# Reading a minibinder against a RES domain-containing protein, one change at a time

The target is a RES domain-containing protein from Alphaproteobacteria, and the sequence shown may be only one domain of it. The binder is a minibinder of 91 residues. Every structure and outcome described here was computed by a model; none was measured in a laboratory.

Target sequence: MRYTGLLYRALNPVYARDPMSGEGARRNGGRFNRPGRETLYTALAPDTAIREANQVGDLQPTTLVAYRADIGPLLDGRDSGLLAQYEFKPSMLADKGWRMKALLGEPVPTQELAETMIADGFAGLFVPSFVRGAGPDDVNLVLWQWDGMLELIDDDGRLSKPPQ

Starting design: ERELKIIIYKSFDRKNNSWDFDIYIDFYDDDGKERELELELEVAEDDEDLDYFDQLNRIEFKVLKFIPEALQPYIDRITASEFDDFDFSFF

The two are predicted to dock like this:
Amino acid sequence: MRYTGLLYRALNPVYARDPMSGEGARRNGGRFNRPGRETLYTALAPDTAIREANQVGDLQPTTLVAYRADIGPLLDGRDSGLLAQYEFKPSMLADKGWRMKALLGEPVPTQELAETMIADGFAGLFVPSFVRGAGPDDVNLVLWQWDGMLELIDDDGRLSKPPQ
Amino acid sequence: ERELKIIIYKSFDRKNNSWDFDIYIDFYDDDGKERELELELEVAEDDEDLDYFDQLNRIEFKVLKFIPEALQPYIDRITASEFDDFDFSFF
């Protein structure tokens, strides 16, 4: 499938270097990427992105960044039939222990799933948001490839200008 | 089946721009003796964080690393399945 529309991330504008970079996820890995794989974790709605960034007592400056997307091929991880073809259950996407598995050197099934989907030629995966307080309509798009398919919306140039 | 009980309290220190974690662990060691641990950890903001996912990921790895390290003197081998009943979302 293909997605045409907006995607969002919440950034700290003081420390943001490149809103198109997946380097942050590359460093330690993520739920859906092994360490060493650049990956961009985006949300389909602004409030979903803010919830992903926002914690109880969030007191940090936050800039909401929007991207124009025309991106594919994608998989829908909300489709249990699709996941079953990968021998995966929807509940396994939400594995809360993935960081502990990584720390202890154990296989991380969600990262193994991602590697299989990437090898099948997919650029990304829709998944539910797993943060506390997320509802069923809070959806993320995990991106493994976005070259030429994602454009930063920076109407006033604030994100691209060096500080004066 | 190991009875490992973990309670994590978090708070944000606005004065220092850091998260403070108090971690309480009740468990039985390899000899069957009941043990209690209390850990404290402070995690500051890092100007190399690229977004809140990157920041959250860094912080959660740092906090979660503390737990198996603290248990190591009492438990020879620790597996991730021993933590399956705990919610490690701190934010």

The starting design leaned on the target mainly through its first helix. Near the start of that helix, the binder's Tyr52 lay against target residues Ala53, Gln60 and Thr62, while Phe53 reached Ala25 and Tyr41. Further along, Glu60 paired with target Arg99, Phe61 sat among Asn28, Trp98, Arg99, Ala102 and Leu103, and Leu64 covered Arg99 and Met100. The loop before the helix carried acidic residues towards target arginines, with Asp51 paired to Arg9. A later loop placed Ala80 and Phe83 by Met100.

Each design below was compared with the parent, the best design so far.

## 1. Glutamate 45 to leucine, aspartate 49 to asparagine, leucine 64 to proline

This design was predicted to bind far more weakly, so the parent stayed. In the parent, Glu45 hydrogen-bonded to target Gln60, Asp49 lightly touched Tyr15, and Leu64 covered Arg99 and Met100. The model found no reliable placement for the changed binder. Proline fits poorly inside a helix, which may have contributed, but the three changes were not separated.

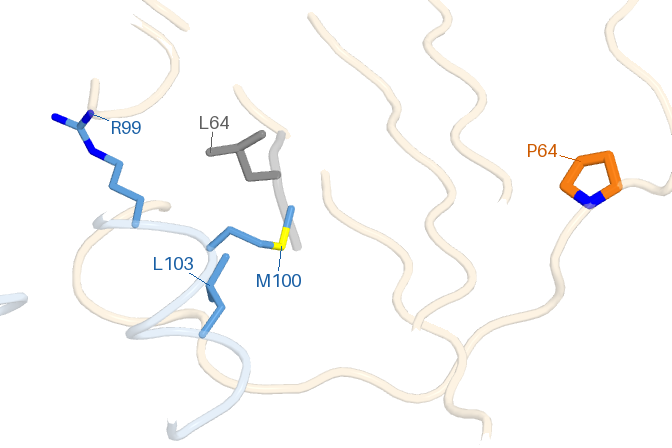
Leucine 64 to proline, laid onto the parent's pose, with the old side chain gray, the new one orange and target residues Arg99, Met100 and Leu103 blue. Each close-up shows one of several predicted models, with close polar atoms joined by dashes; the text goes by what most predictions agree on, which may be fewer bonds.

## 2. Phenylalanine 53 to valine

This single change was predicted to diminish binding greatly, and it was dropped. Phe53, on the first helix, had rested against target Ala25 and Tyr41. With valine there, no dependable pose emerged. Valine is smaller and lacks an aromatic ring, so it probably could not fill the same space.

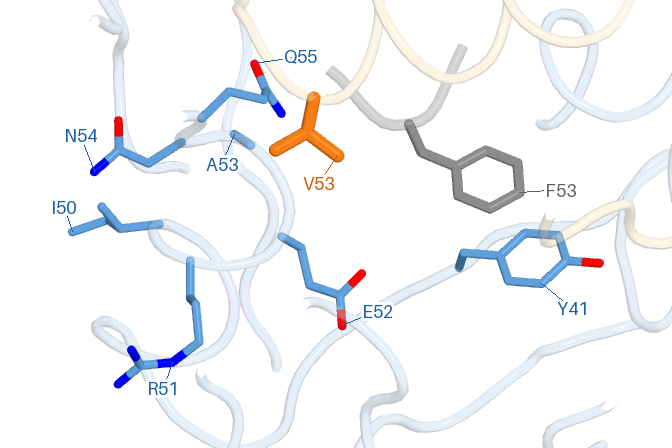
Phenylalanine 53 to valine, laid onto the parent's pose, with target residues Tyr41 and Ile50 to Gln55 drawn.

## 3. Arginine 14 to tyrosine, leucine 64 to glutamate, phenylalanine 66 to alanine

Together these changes were predicted to boost binding, and all three were carried into the new parent. Tyr14 kept the loop contact with target Leu59. Glu64 still covered Arg99 and Met100, and added a salt bridge to Arg99. Residue 66 had no steady contact before or after. The new charge pairing is a likely contributor, though the trial cannot assign the gain to one change.

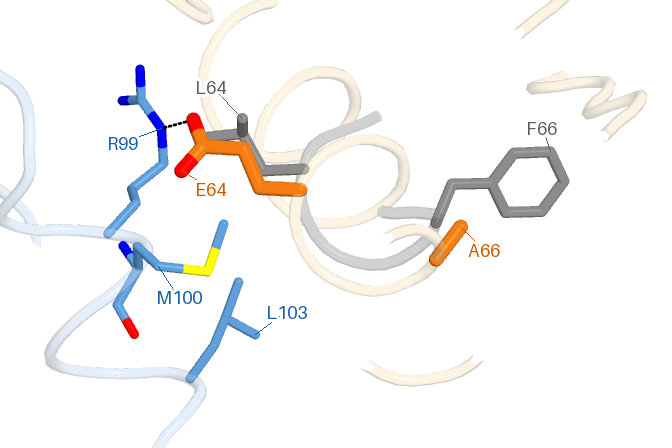
Leucine 64 to glutamate and phenylalanine 66 to alanine, with target residues Arg99, Met100 and Leu103 drawn.

## 4. Aspartate 49 to asparagine

Tested alone, this change was predicted to weaken binding, and the parent was kept. Asp49, in the loop before the helix, had brushed target Tyr15 and Arg27; Asn49 brushed only Tyr15. Asparagine has no negative charge to offer a nearby arginine, which may explain the loss.

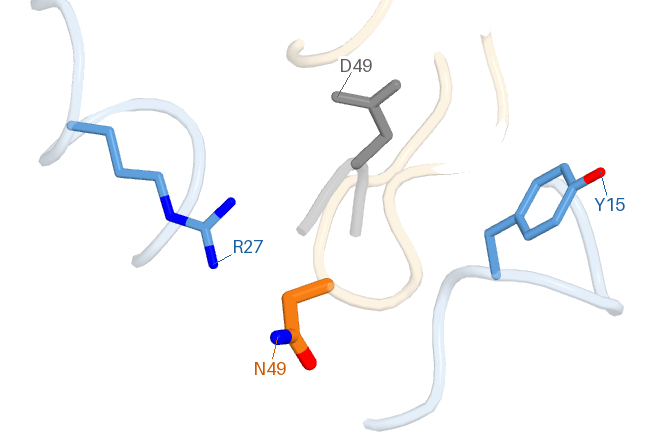
Aspartate 49 to asparagine, the old binder laid onto the new pose, with target residues Tyr15 and Arg27 drawn.

## 5. Aspartate 46 to glutamine, tyrosine 52 to tryptophan, asparagine 57 to tyrosine, lysine 65 to isoleucine

This design was predicted to bind much more weakly, and none of its changes survived. Tyr52 had touched target Leu11, Asn12, Ala53 and Gln60 to Thr62, with a hydrogen bond to the backbone of Pro61. Asn57 had bonded to the backbone of Gly29 and to Arg99, and Lys65 had lain on Leu103; Asp46 had no steady contact. The model could not place the new binder with confidence. Bulkier side chains at 52 and 57 may have crowded the interface, but the cause was not isolated.

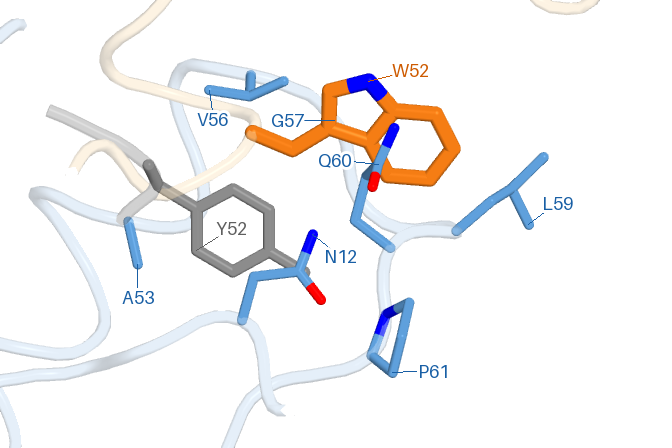
Tyrosine 52 to tryptophan, laid onto the parent's pose, with target residues Asn12, Ala53, Val56, Gly57 and Leu59 to Pro61 drawn.

## 6. Glutamate 48 to lysine, phenylalanine 61 to isoleucine, glutamate 64 to leucine, alanine 80 to threonine

The combination was predicted to diminish binding severely, leaving the parent unchanged. Glu48 and Glu64 had formed salt bridges with target Arg27 and Arg99. Phe61 had filled a site beside Asn28, Trp98, Arg99 and Leu103, while Ala80 lay against Met100 and Lys101. No trustworthy pose replaced these contacts. Removing two acidic partners, and putting a positive charge near Arg27, plausibly hurt.

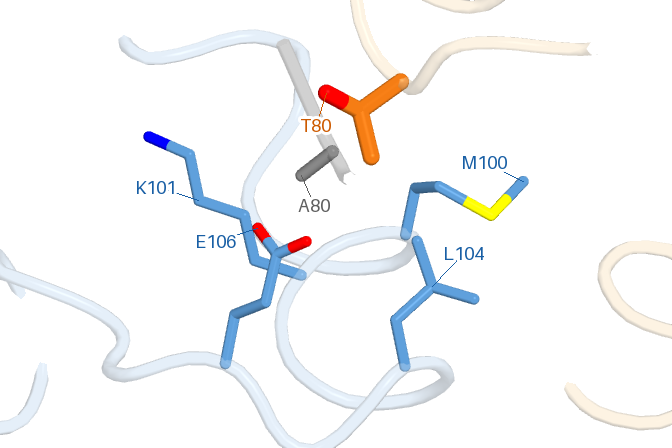
Alanine 80 to threonine, with target residues Met100, Lys101, Leu104 and Glu106 drawn.

## 7. Glutamate 45 to leucine, aspartate 46 to serine, leucine 50 to asparagine, proline 68 to leucine

This set was predicted to bind more tightly, and all four changes joined the parent. Leu45 settled against target Tyr15, and Ser46 touched it lightly. Asn50 exchanged Leu50's firmer contact with Glu23 and Gly24 for light touches across a wider polar patch, including Arg17, Asp18 and Ser21. On the helix, Leu68 kept Met100 and Leu104 and added Leu103. Better nonpolar contact at 68 may have helped, but credit remains shared.

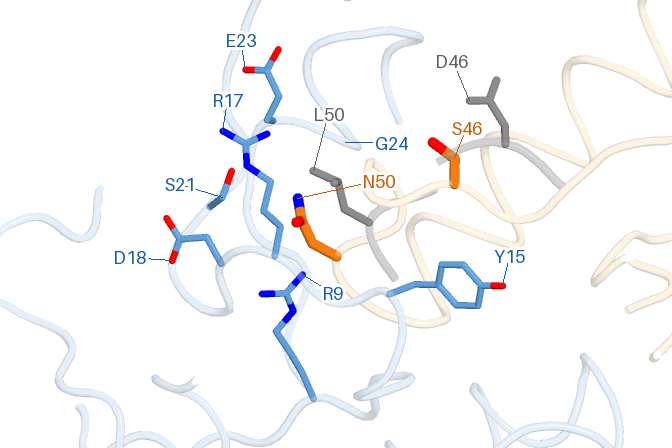
Leucine 50 to asparagine and aspartate 46 to serine, with target residues Arg9, Tyr15, Arg17, Asp18, Ser21, Glu23 and Gly24 drawn.

## 8. Tyrosine 52 to leucine, glutamate 60 to glutamine, leucine 68 to glycine

Binding was predicted to fall sharply, so the parent stood. Leu52 kept contact with target Ala10, Leu11 and Thr62 but lost Tyr52's hydrogen bonds to Asn12 and the backbone of Pro61. Gln60 still lay on Arg99 without the salt bridge, and Gly68 had no steady contact. The design gave up polar, charged and nonpolar contacts at once, a probable but unseparated cause.

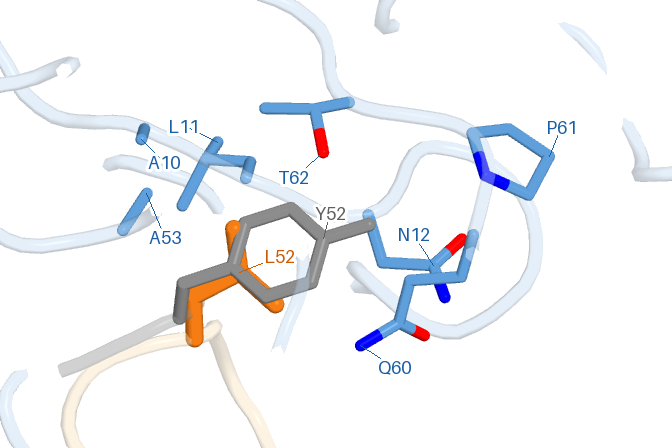
Tyrosine 52 to leucine, with target residues Ala10, Leu11, Asn12, Ala53 and Gln60 to Thr62 drawn.

## 9. Tryptophan 19 to alanine, phenylalanine 61 to valine, alanine 80 to glutamine

The model predicted a large loss of binding, and these changes were set aside. Trp19 had rested on target Val56, Phe61 beside Asn28, Trp98, Arg99 and Leu103, and Ala80 on Met100 and Lys101. No reliable pose was found afterwards. Two aromatic side chains had been cut down, a likely source of trouble.

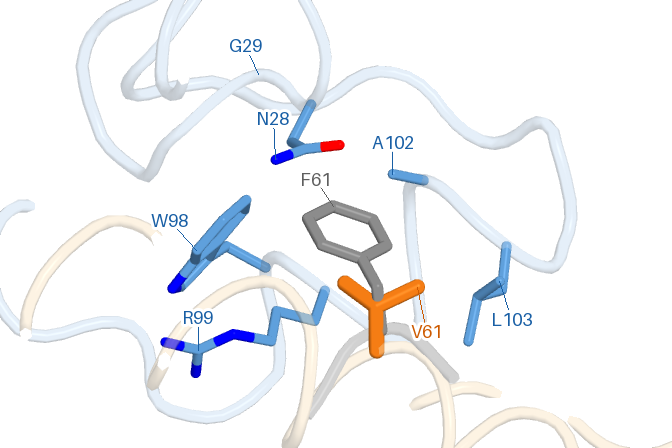
Phenylalanine 61 to valine, with target residues Asn28, Gly29, Trp98, Arg99, Ala102 and Leu103 drawn.

## 10. Phenylalanine 61 to isoleucine

On its own, this change was predicted to weaken binding, and Phe61 was retained. Ile61 still met target Asn28 and Arg99 but lost Trp98 and Leu103. Salt bridges from Asp54 to Arg9 and from Glu64 to Arg99 also disappeared. Isoleucine lacks the aromatic ring, and probably filled this site less well.

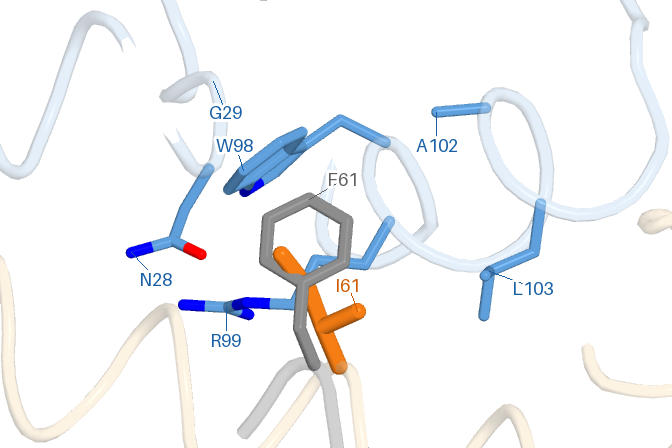
Phenylalanine 61 to isoleucine, with target residues Asn28, Gly29, Trp98, Arg99, Ala102 and Leu103 drawn.

## 11. Arginine 58 to lysine, glutamate 64 to leucine, aspartate 87 to asparagine

This trio was predicted to bind far more weakly and was not kept. Lys58 touched target Asn28 as lightly as Arg58 had. Leu64 met Met100 and Leu103 but gave up the contact and salt bridge with Arg99. Asn87 left Lys96 and only grazed Arg132. Losing negative charge at 64 and 87, both near basic residues, may underlie the drop.

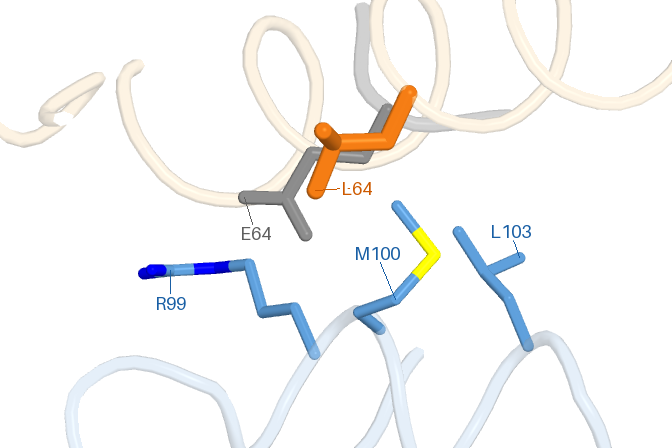
Glutamate 64 to leucine, with target residues Arg99, Met100 and Leu103 drawn.

## 12. Isoleucine 78 to leucine

This change was predicted to boost binding, and Leu78 became part of the parent. Its own contact with target Leu104 actually grew lighter, with a slight touch on Glu106. Elsewhere, Asn50 gained hydrogen bonds to the backbone of Arg17 and Asp18, while Tyr52 lost its bond to Asn12. The local contacts do not explain the gain.

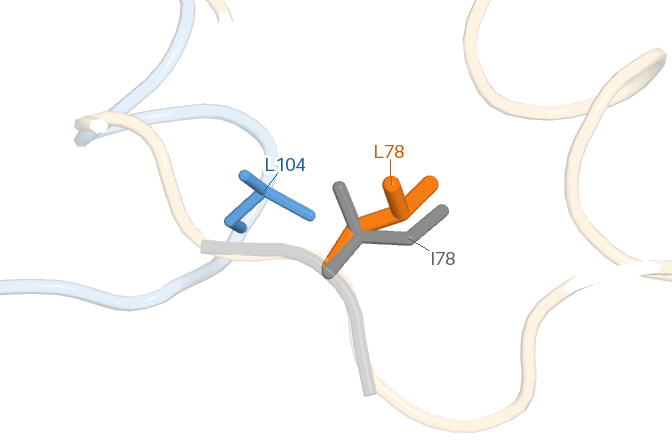
Isoleucine 78 to leucine, with target residue Leu104 drawn.

## 13. Glutamine 55 to glutamate, phenylalanine 61 to threonine, glutamate 64 to tryptophan, lysine 65 to tyrosine

Binding was predicted to diminish greatly, and the parent remained. Glu55 kept a hydrogen bond to target Gln60 but lost contact with Val56. Thr61 bonded to Arg99, yet Phe61's broader contacts were gone. Trp64 kept Met100 but lost Arg99 and its salt bridge, and Tyr65 only skimmed Leu103. One new hydrogen bond apparently could not offset these combined losses.

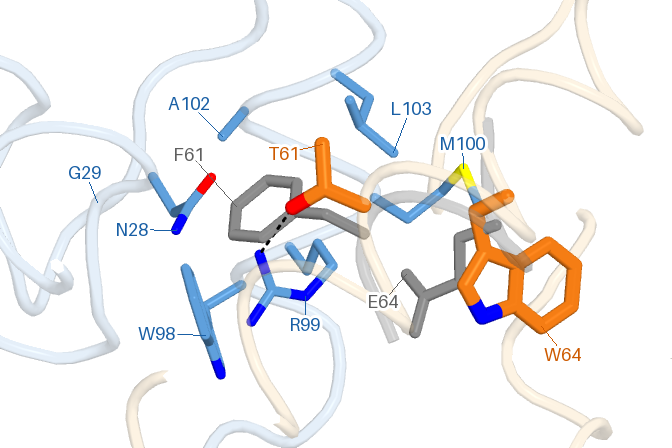
Phenylalanine 61 to threonine and glutamate 64 to tryptophan, with target residues Asn28, Gly29, Trp98 to Met100, Ala102 and Leu103 drawn.

## 14. Glutamate 48 to aspartate, glutamate 60 to tyrosine, alanine 80 to glycine

This design was predicted to bind much more weakly, and its changes were discarded. Asp48 held target Arg27 through a backbone hydrogen bond but lost the salt bridge. Tyr60 reached Gln55, Val56 and Arg99 without pairing its charge. Gly80 kept its backbone hydrogen bond to Glu106 but no longer covered Met100 and Lys101. Two lost salt bridges offer a reasonable, though unisolated, explanation.

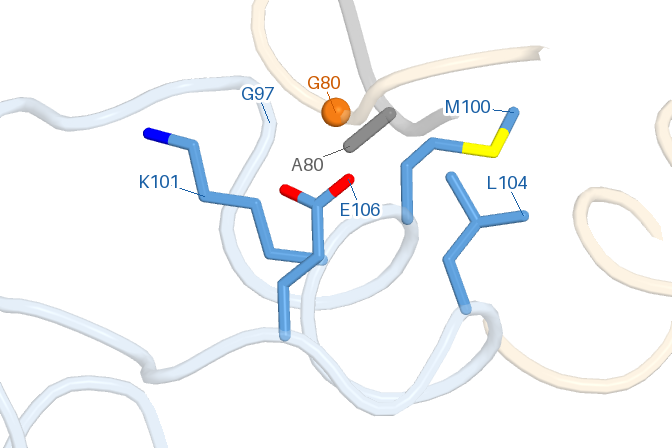
Alanine 80 to glycine, with target residues Gly97, Met100, Lys101, Leu104 and Glu106 drawn.

## 15. Tyrosine 52 to arginine, glutamate 64 to aspartate, lysine 65 to aspartate

The predicted loss was again large, and the parent was unchanged. Tyr52 had spanned target residues from Ala10 to Asn12 and from Ala53 to Thr62, Glu64 had paired with Arg99, and Lys65 had lain on Leu103. The model gave no dependable pose for the replacement. Arginine brings charge in place of an aromatic ring, which may suit the mixed surface around 52 poorly.

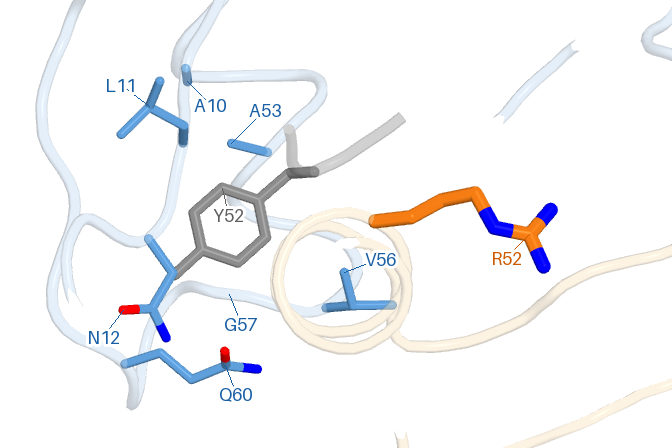
Tyrosine 52 to arginine, laid onto the parent's pose, with target residues Ala10 to Asn12, Ala53, Val56, Gly57 and Gln60 drawn.

## 16. Arginine 58 to glycine

Alone, this change was predicted to weaken binding, so Arg58 stayed. Both residues only grazed target Asn28. Asp49 gained a salt bridge with Arg27, but Asn50 lost its hydrogen bond to the backbone of Arg17. Glycine makes helices more flexible, so the harm may have come through the binder's shape rather than direct contact.

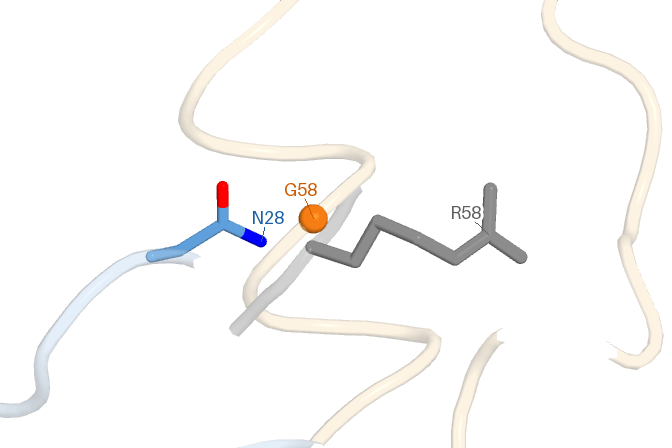
Arginine 58 to glycine, with target residue Asn28 drawn.

## 17. Serine 46 to lysine

This change was predicted to diminish binding, and the parent kept Ser46. Lys46 touched target Tyr15 as lightly as serine had, while Leu45 lost Gln60 and Tyr52 lost Gly57. An added positive charge may be unwelcome in a loop facing Arg17 and Arg27.

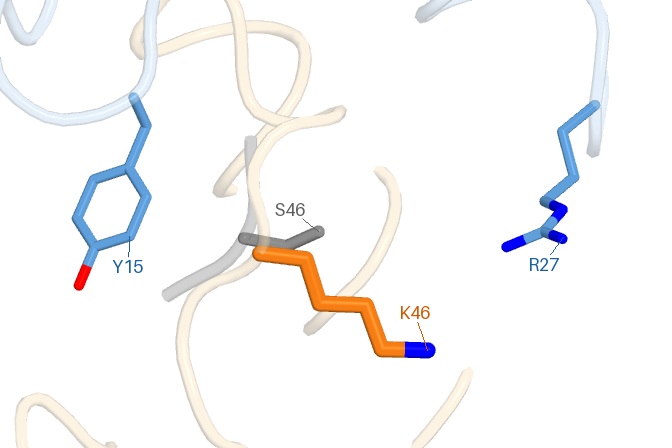
Serine 46 to lysine, with target residues Tyr15 and Arg27 drawn.

## 18. Aspartate 51 to serine

Binding was predicted to be about the same, and the parent was retained. Asp51 had touched target Arg9 and Leu11 and formed a salt bridge with Arg9; Ser51 kept only a hydrogen bond to Arg9. That remaining polar link may have softened the loss of charge.

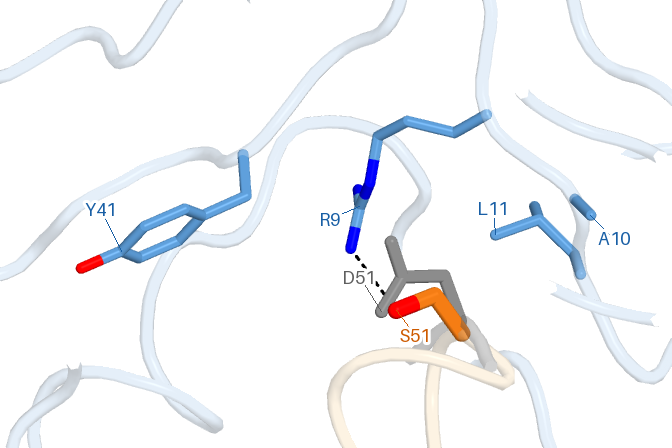
Aspartate 51 to serine, with target residues Arg9, Ala10, Leu11 and Tyr41 drawn.

## The overall best design

The best design was the parent formed in section 12, which joined the changes from sections 3, 7 and 12. It was predicted to bind far more tightly than the starting design.

Final design: ERELKIIIYKSFDYKNNSWDFDIYIDFYDDDGKERELELELEVALSDEDNDYFDQLNRIEFKVEKAILEALQPYIDRLTASEFDDFDFSFF

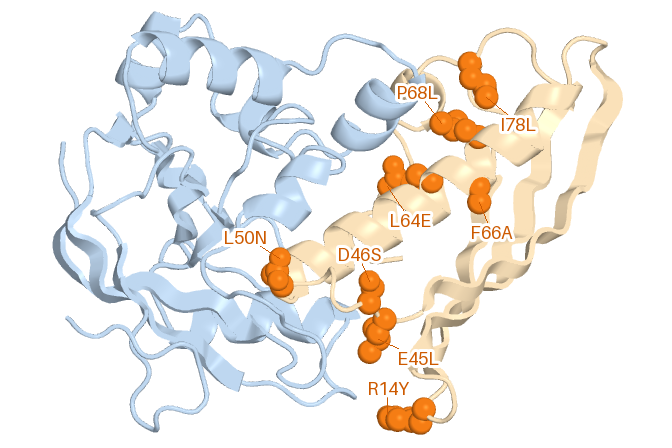
The whole final complex, with the target pale blue, the binder pale orange and the side chains that differ from the start shown as orange spheres.

## What this target wants from a binder

The predictions favor a first helix that combines aromatic, acidic and nonpolar side chains. Phenylalanine suits positions 53 and 61: valine at 53 and isoleucine at 61 each lowered predicted binding when tested alone. Tyrosine is the best-supported choice at 52, where tryptophan, leucine and arginine all appeared in much weaker designs, though always beside other changes.

Target Arg99 favors acidic partners. Glutamate at 60 and 64 supplies them, and every design that replaced either one after it was in place was predicted to do far worse, again in combination. At 68, leucine offers nonpolar contact with Met100, Leu103 and Leu104, while glycine gives that up.

In the loop before the helix, the predictions favor keeping aspartate at 49 and avoiding lysine at 46. Glutamate at 48 pairs with Arg27, though its replacements were never tested alone. Position 51 is more tolerant, since serine did about as well as aspartate. Small alanine at 80 is worth keeping, with the caution that threonine, glutamine and glycine were tried only in groups.

Above all, avoid trimming the aromatic residues that fill the surface, removing acidic partners from the target's arginines, or placing proline or glycine in the helix without good reason. Direct contact is not the whole story: arginine 58 and leucine 78 mattered in the predictions despite touching the target only lightly.